Notebook on a minibinder against a DUF6303 family protein from Streptomyces

The site on this target mixes two kinds of chemistry. Exposed aromatic rings and small greasy patches ask for close, nonpolar packing, while several arginines set among them ask for negative charge. A binder has to serve both at once, often with neighboring side chains on one helix.

Target sequence: MTYEARMVTRFTGLWSLYIVTDSQWVSDWPAFDFARASAPNWAERMEALASLGYEPVNPEADWEWLELSEPDDYRVRLLARFPVQPLTSGAES
Starting binder sequence: NPHKKPLKEILKEIKKSKVKSSKEALKVLKKLFKDVKPKSPKDLTLNGEFIYDEFVEKNPGVNYSGVLSELLKVLEELVEEFKKENQ

Structure prediction before any mutation:
């Protein structure tokens, strides 16, 4: 089953990552709070995904980065997307 | 509104949205925020942030200056109403 991981700055400006699921409440979605203003690097993103029980569908693929338009009192926000899947082996964490 | 909607229905409405001004964007987003079916005050805030991000992505040519600050007021009001109704 393929899911979408998203990485975005919250309204606080701090990065968080979540897995989009079928729940109608975002509070139920698996999430990892990086709690910092600088974007996490590849290794940090993979570690966060693994902590949530997920891995890349294609580990050679790049994240899709999108610019969200913002008003002048909010800076340009970035959102990143990446296809993920549940970890297939319990021996690798 | 007597009929709250699940998030998936809100997302379908966002996909159909075609707004060209901050005034139109604010009007639509206020409605979407009020229509979302909450489980808790946290859901109002988190679903609201997600709804805003989805809306901005689908309507990128709009000036959002001042829109977010107005929507934060709406979210605060909805949270307070939810707490009173579920006291």
């Amino acid at each position: 089953m393929t899911y979408e991981a998203r990485m975005v700055t919250r309204f606080t400006g701090l990065w968080s990552l979540y897995i989009v699921t079928d729940s109608q409440w975002v509070s139920d979605w698996p999430a990892f709070d990086f709690a910092r203003a600088s974007a996490p690097n590849w290794a940090e993103r993979m570690e966060a995904l693994a902590s949530l029980g997920y891995e890349p569908v294609n580990p050679e693929a790049d994240w899709e980065w999108l610019e969200l338009s913002e008003p002048d009192d909010y800076r340009v926000r970035l959102l990143a997307r990446f296809p993920v899947q549940p970890l297939t082996s319990g021996a690798e964490s | 509104n007597p009929h709250k909607k699940p998030l998936k229905e809100i997302l379908k409405e966002i996909k159909k949205s075609k707004v060209k001004s901050s005034k139109e964007a604010l009007k639509v987003l206020k409605k979407l925020f009020k229509d979302v079916k909450p489980k808790s005050p946290k859901d109002l805030t988190l679903n609201g942030e997600f709804i805003y991000d989805e809306f901005v992505e689908k309507n990128p040519g709009v000036n959002y200056s001042g829109v977010l600050s107005e929507l934060l007021k709406v979210l605060e009001e909805l949270v307070e109403e939810f707490k009173k109704e579920n006291q």

On the target, the rings are F11, Y18, W25 and W29, the arginines are R6, R10, R77 and R81, and V26, S27 and D28 form a short helical stretch. The starting binder has 87 residues and meets this surface mostly with its third helix, helped by L7 on helix 1, K39 in a loop, and L68 and L72 on helix 4. Every structure and every verdict below is computed by a model; nothing here has been measured. Each trial alters the best design so far, called the parent.

Trial 1 is the single mutation L68Q. In the parent, binder L68 on helix 4 packs on the target's F11. The mutation is predicted to stabilize the complex, and Q68 is carried forward. Q68 still packs on F11, so the contact does not explain the gain; a polar side chain may simply be more at ease here if water reaches the spot.

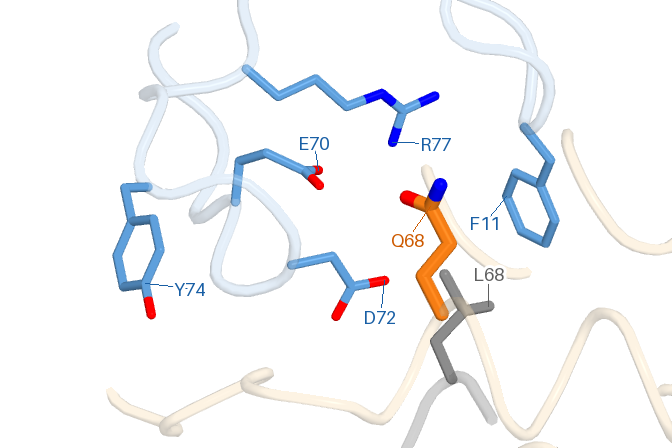
Close-up of L68Q, with the old side chain in gray, the new one in orange and target residues F11, E70, D72 and R77 in blue. Here and below, any dashes link polar atoms that lie close in one sampled model; only those that persist from model to model count as bonds in the text.

Trial 2 is E49L, on helix 3. E49 packs on the target's R10 and F11 and forms a salt bridge with R10. The mutation is predicted to destabilize the complex by a large margin, and the parent stays. L49 still packs on both residues, but the salt bridge is gone, and an uncharged side chain probably cannot repay R10 for it. Elsewhere, binder F50 loses its packing on V26, while Y64 gains packing on E70.

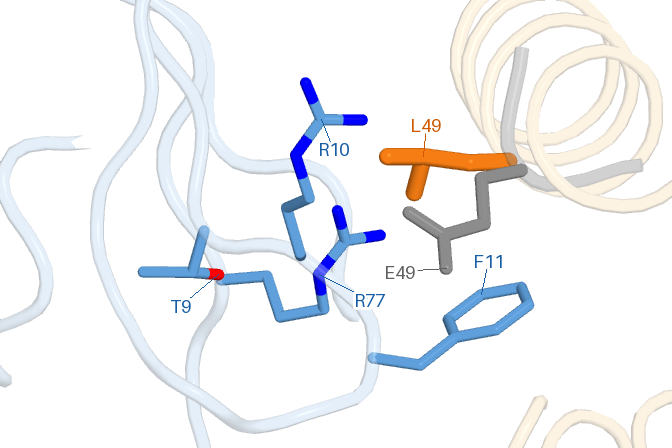
Close-up of E49L beside target residues R10, F11 and R77.

Trial 3 pairs G66I with L72M. G66, in a loop, makes a backbone H-bond to the target's D72, and L72 on helix 4 packs on F11. The pair is computed to be neutral, about level with the parent, which is kept. I66 has no lasting contact with the target, and M72 still packs on F11. One nonpolar side chain replacing another at 72 plausibly changes little, and the lost H-bond has no visible cost in this pair.

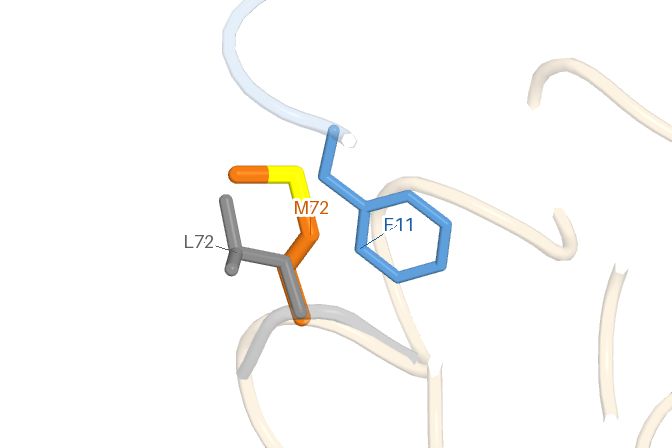
Close-up of L72M beside the target's F11.

Trial 4 pairs K39W with G66N. Loop residue K39 packs on the target's W25 and forms a salt bridge with D28; G66 makes its backbone H-bond to D72. Together the mutations are computed to be highly unfavorable, and neither is kept. W39 still packs on W25 but cannot pair with D28, and N66 holds no steady contact. The missing positive charge is a likely cause, though the pair does not isolate it.

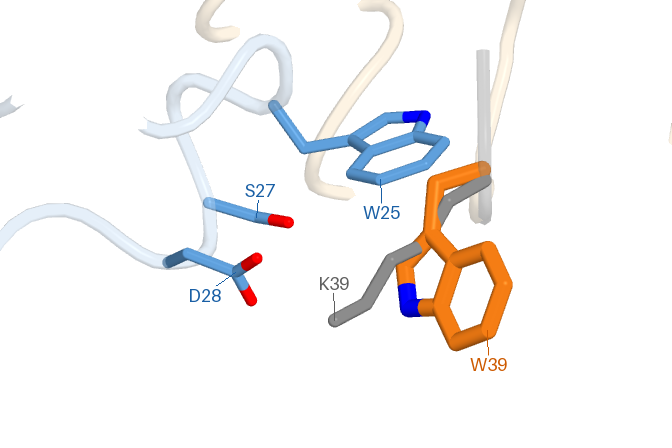
Close-up of K39W beside target residues W25, S27 and D28.

Trial 5 pairs D43T with Y64H. D43, on helix 3, packs on W25 and S27 and H-bonds to S27 and to the backbone of V26 and S27. Y64, in a loop, only grazes the target's S69. The double mutant is far inferior by the score, and the parent is unchanged. The model does not settle on a reliable placement, so there are no new contacts to read; the loss of D43's charged, H-bonding group is a reasonable suspect.

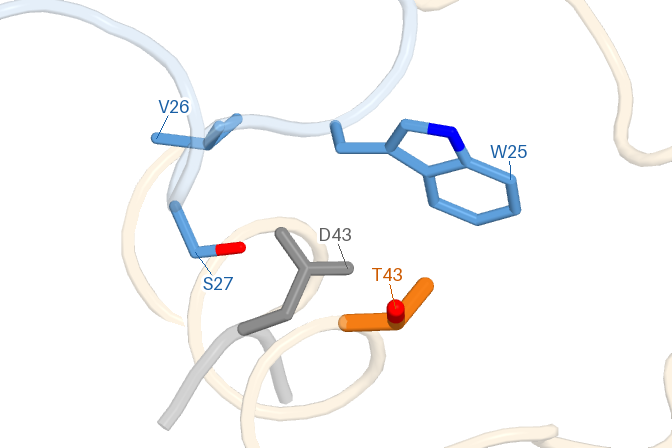
Close-up of D43T, laid onto the earlier design's pose, beside target residues W25, V26 and S27.

Trial 6 combines K37P, L46D and Q68L. K37 packs on W25, L46 packs on V26 and S27, and Q68 packs on F11. The combination is predicted to diminish binding, and the parent stays. P37 makes a backbone H-bond to W25, L68 keeps F11, and D46 gains a salt bridge with R10 while still touching V26 and S27. N47 also gains contact with V26, but E49 no longer packs on R10. A charged group on the greasy V26 patch may cost more than its new salt bridge returns.

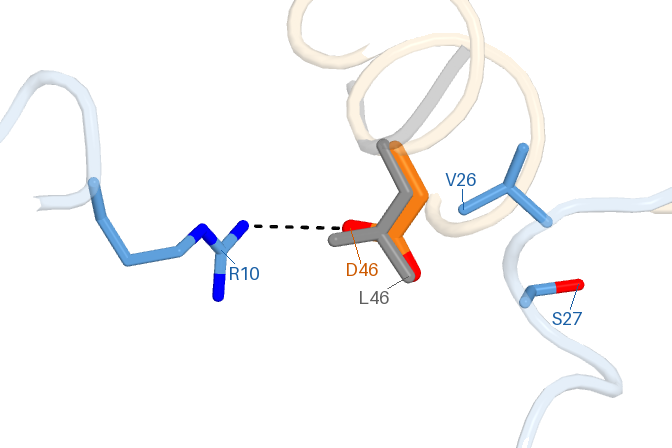
Close-up of L46D beside target residues R10, V26 and S27.

Trial 7 pairs P6T with D53E. P6 lightly touches the target's Q24; D53, on helix 3, packs on the target's L68 and L79 and forms a salt bridge with R77. The pair is predicted to bind worse, and the parent stays. T6 now packs on Q24, but E53 turns to V8 and Y18 and gives up R77. The two acids carry the same charge, so the longer side chain may be what misplaces it.

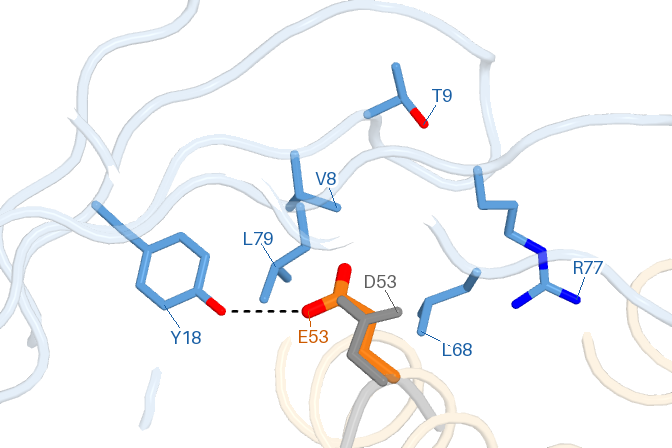
Close-up of D53E beside target residues V8, Y18, L68, R77 and L79.

Trial 8 combines L7M, D43T and L46R. L7 packs on W29, D43 holds W25, S27 and the V26 backbone, and L46 covers V26 and S27. The triple mutant is computed to be strongly unfavorable, so nothing carries over. M7 only brushes Q24 and V26, T43 keeps just its packing on S27, and R46 touches V26 with its charge close to the target's R10. Repulsion between those like charges probably contributes.

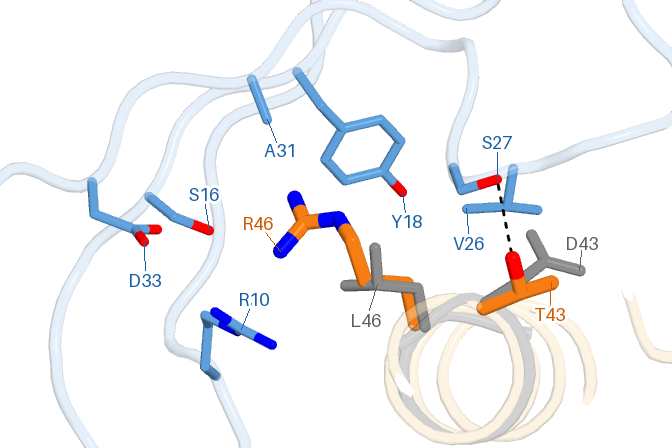
Close-up of L46R and D43T beside target residues R10, V26 and S27.

Trial 9 combines N47P, F50V and L75V. N47 grazes V26, F50 packs on Y18, V26 and W29, and L75 on helix 4 packs on F11. The set is predicted to bind much worse, and the parent remains. No trustworthy pose comes back, so the contacts cannot say why. Proline disrupts helices and valine is smaller than phenylalanine; either could matter.

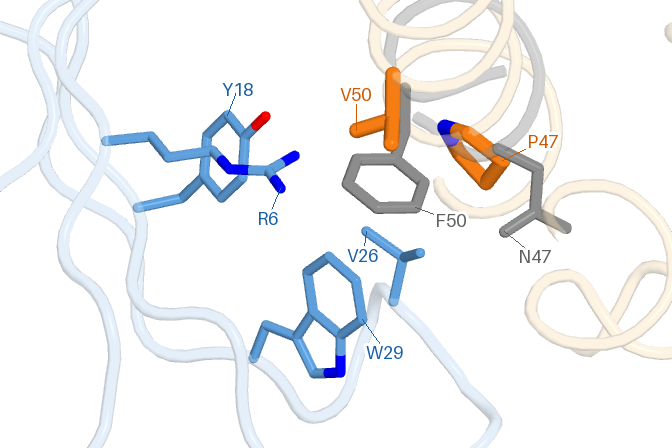
Close-up of F50V and N47P beside target residues R6, Y18, V26 and W29.

Trial 10 combines L7W, L46V and F50I, at positions where the parent's side chains pack on W29 (L7), on V26 and S27 (L46), and on Y18, V26 and W29 (F50). By the score the result is inferior by a wide margin, and the parent holds. W7 packs on V26 and W29, and I50 keeps all of F50's partners, but V46 merely grazes R10. P6 and N47 gain packing, whereas K39 and D43 lose W25 and D43 loses its H-bond to the V26 backbone. The shorter valine at 46 probably leaves the patch poorly covered.

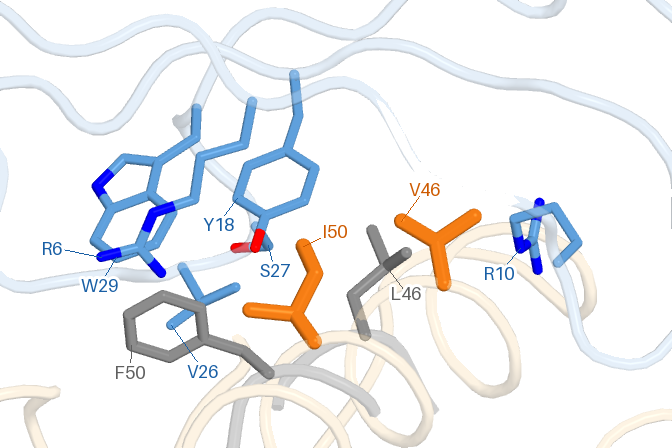
Close-up of F50I and L46V beside target residues R10, Y18, V26 and W29.

Trial 11 combines P6K, K37D and F50Y. P6 lightly touches Q24, K37 packs on W25, and F50 packs on Y18, V26 and W29. The trio is predicted to boost binding, and all three mutations join the parent. K6 packs on Q24, D37 makes a backbone H-bond to W25, and Y50 keeps F50's partners while adding R6. N47 now H-bonds to the V26 backbone. Tyrosine keeps the aromatic ring and adds a polar group, which may suit this mixed pocket, but the three gains cannot be separated.

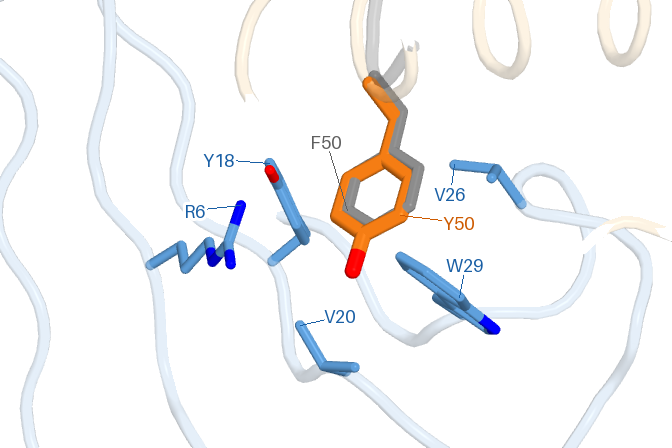
Close-up of F50Y beside target residues R6, Y18, V26 and W29.

Trial 12 is E49R alone. E49 packs on R10 and F11, forms the salt bridge with R10 and H-bonds to the F11 backbone. The mutation is predicted to destabilize the complex severely, and E49 stays. R49 packs only on F11 and sits near R77, another positive charge. N47 loses its H-bond to V26, and Y50 loses R6. Reversing the charge among arginines is the likely reason.

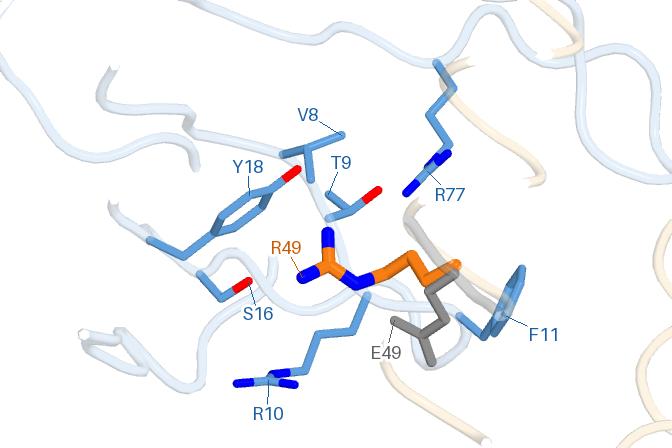
Close-up of E49R beside target residues R10, F11 and R77.

Trial 13 combines L7I, D53F and P60I. L7 packs on Q24 and W29, D53 packs on L79 and pairs with R77, and P60 grazes S69. The set is predicted to bind far worse, and the parent is retained. The binder shifts, none of the three new side chains holds a steady contact, and D37 and N47 lose their H-bonds. Phenylalanine cannot replace the charge that D53 offers R77, though the other mutations may share the blame.

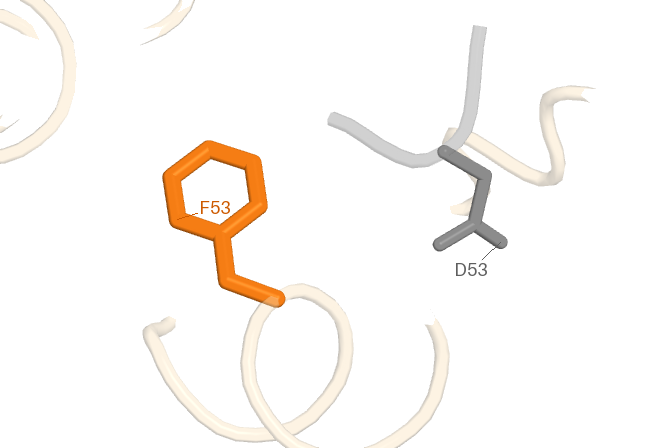
Close-up of D53F, with the old binder laid onto the new pose; no target residue is close enough to be drawn.

Trial 14 pairs P38V with E57M. P38 grazes W25, while E57 on helix 3 packs on the target's L66 and forms a salt bridge with R81. The pair is computed to be very unfavorable, and the parent stands. The pose moves, V38 finds no steady contact, and M57 lands on F11. L7, D37 and D43 each lose a contact. Losing the charge that faces R81 is a plausible cause.

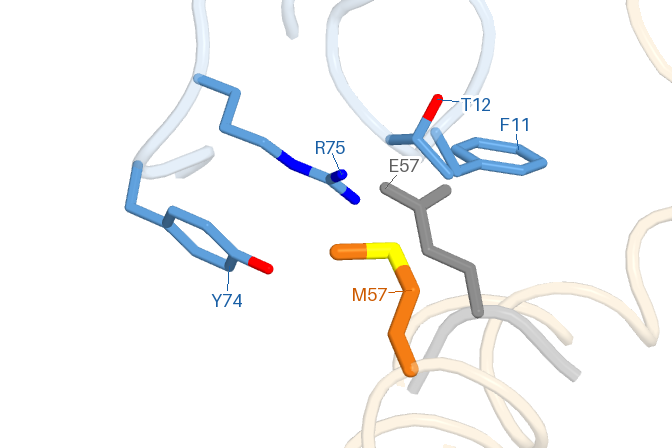
Close-up of E57M, with the old binder laid onto the new pose, beside target residues F11, T12, Y74 and R75.

Trial 15 combines L46D, N47L and Q68L. L46 packs on V26 and S27, N47 H-bonds to the V26 backbone, and Q68 packs on F11. The trio is greatly inferior by the score and is dropped. With no dependable pose, the contacts are silent; an acid in L46's nonpolar place is one candidate.

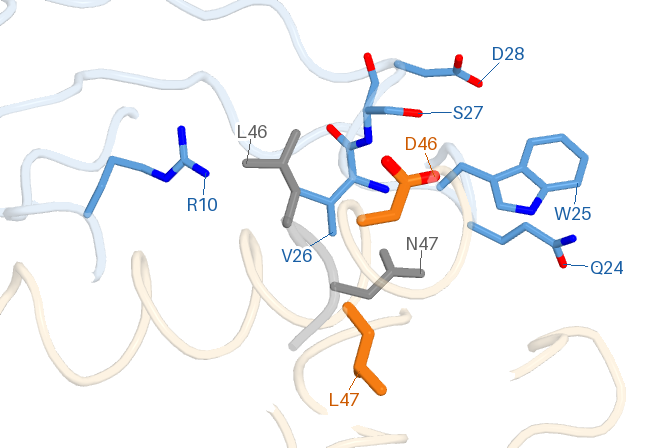
Close-up of L46D and N47L, laid onto the earlier design's pose, beside target residues R10, W25, V26 and S27.

Trial 16 pairs K6H with Q68W. K6 packs on Q24 and Q68 on F11. The pair is predicted to diminish binding sharply, and the parent is kept. Both new side chains hold their old partners, but L72 and L75 lose F11 and Y50 loses R6. The bulky tryptophan may crowd its leucine neighbors off F11.

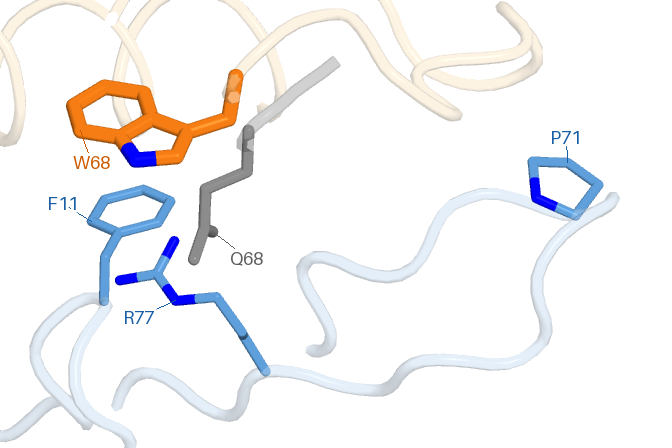
Close-up of Q68W beside target residues F11, P71 and R77.

Trial 17 pairs I14V with N47Q. I14, on helix 1, has no steady target contact; N47 H-bonds to the V26 backbone. The pair is computed to be favorable, and both mutations are carried forward. V14 still touches nothing on the target, while Q47 packs on V26 without the H-bond. E49 loses its salt bridge with R10, and Y50 loses V26. The contacts do not explain the gain; glutamine's extra length may help it cover V26.

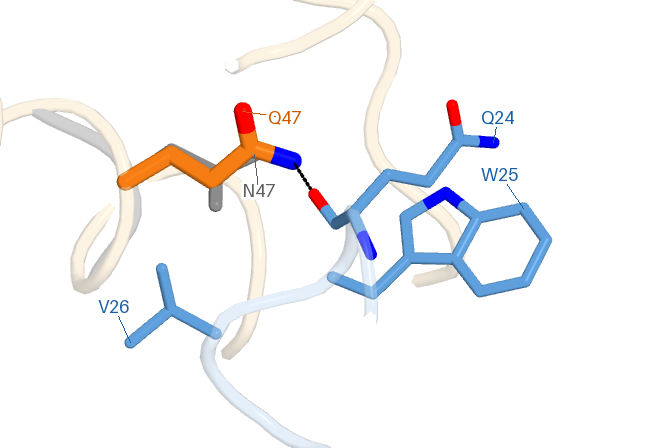
Close-up of N47Q beside target residues Q24, W25 and V26.

The design from trial 17 is the overall best, and it is predicted to bind far better than the start. It carries P6K, I14V, K37D, N47Q, F50Y and L68Q.

Final binder sequence: NPHKKKLKEILKEVKKSKVKSSKEALKVLKKLFKDVDPKSPKDLTLQGEYIYDEFVEKNPGVNYSGVQSELLKVLEELVEEFKKENQ

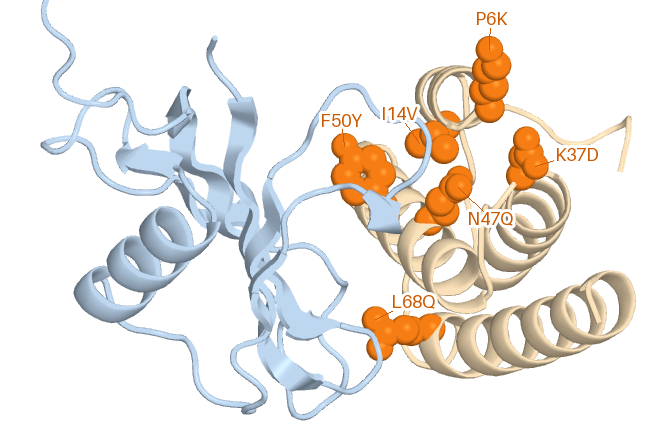
The whole final complex, target in pale blue and binder in pale orange, with the side chains that differ from the start as orange spheres.

What the predictions favor is a third helix that alternates acids with greasy side chains. The clearest lesson is at 49, where glutamate alone was swapped for leucine and for arginine, each at a large predicted cost. Its value is more than one salt bridge, since the final model keeps an H-bond to the F11 backbone but not the R10 pairing. Acids also look right at 53 for R77, at 57 for R81, and at 43 for S27 and the V26 backbone, though replacements there were only tried in company.

Position 46 favors leucine over V26 and S27: aspartate, arginine and valine all appear only in losing combinations. Position 50 favors a large aromatic, with tyrosine in a winning set and valine and isoleucine in losing ones. Leucine at 7, against W29, and lysine at 39, between W25 and D28, are best left alone on similar, unisolated evidence. At 68, glutamine beats leucine on its own, and tryptophan fares badly in a pair. At 47, glutamine is favored, with the credit shared with I14V. The things to avoid are positive charge near the arginines, charge on the V26 patch, and trimmed or overly bulky side chains where the packing already fits.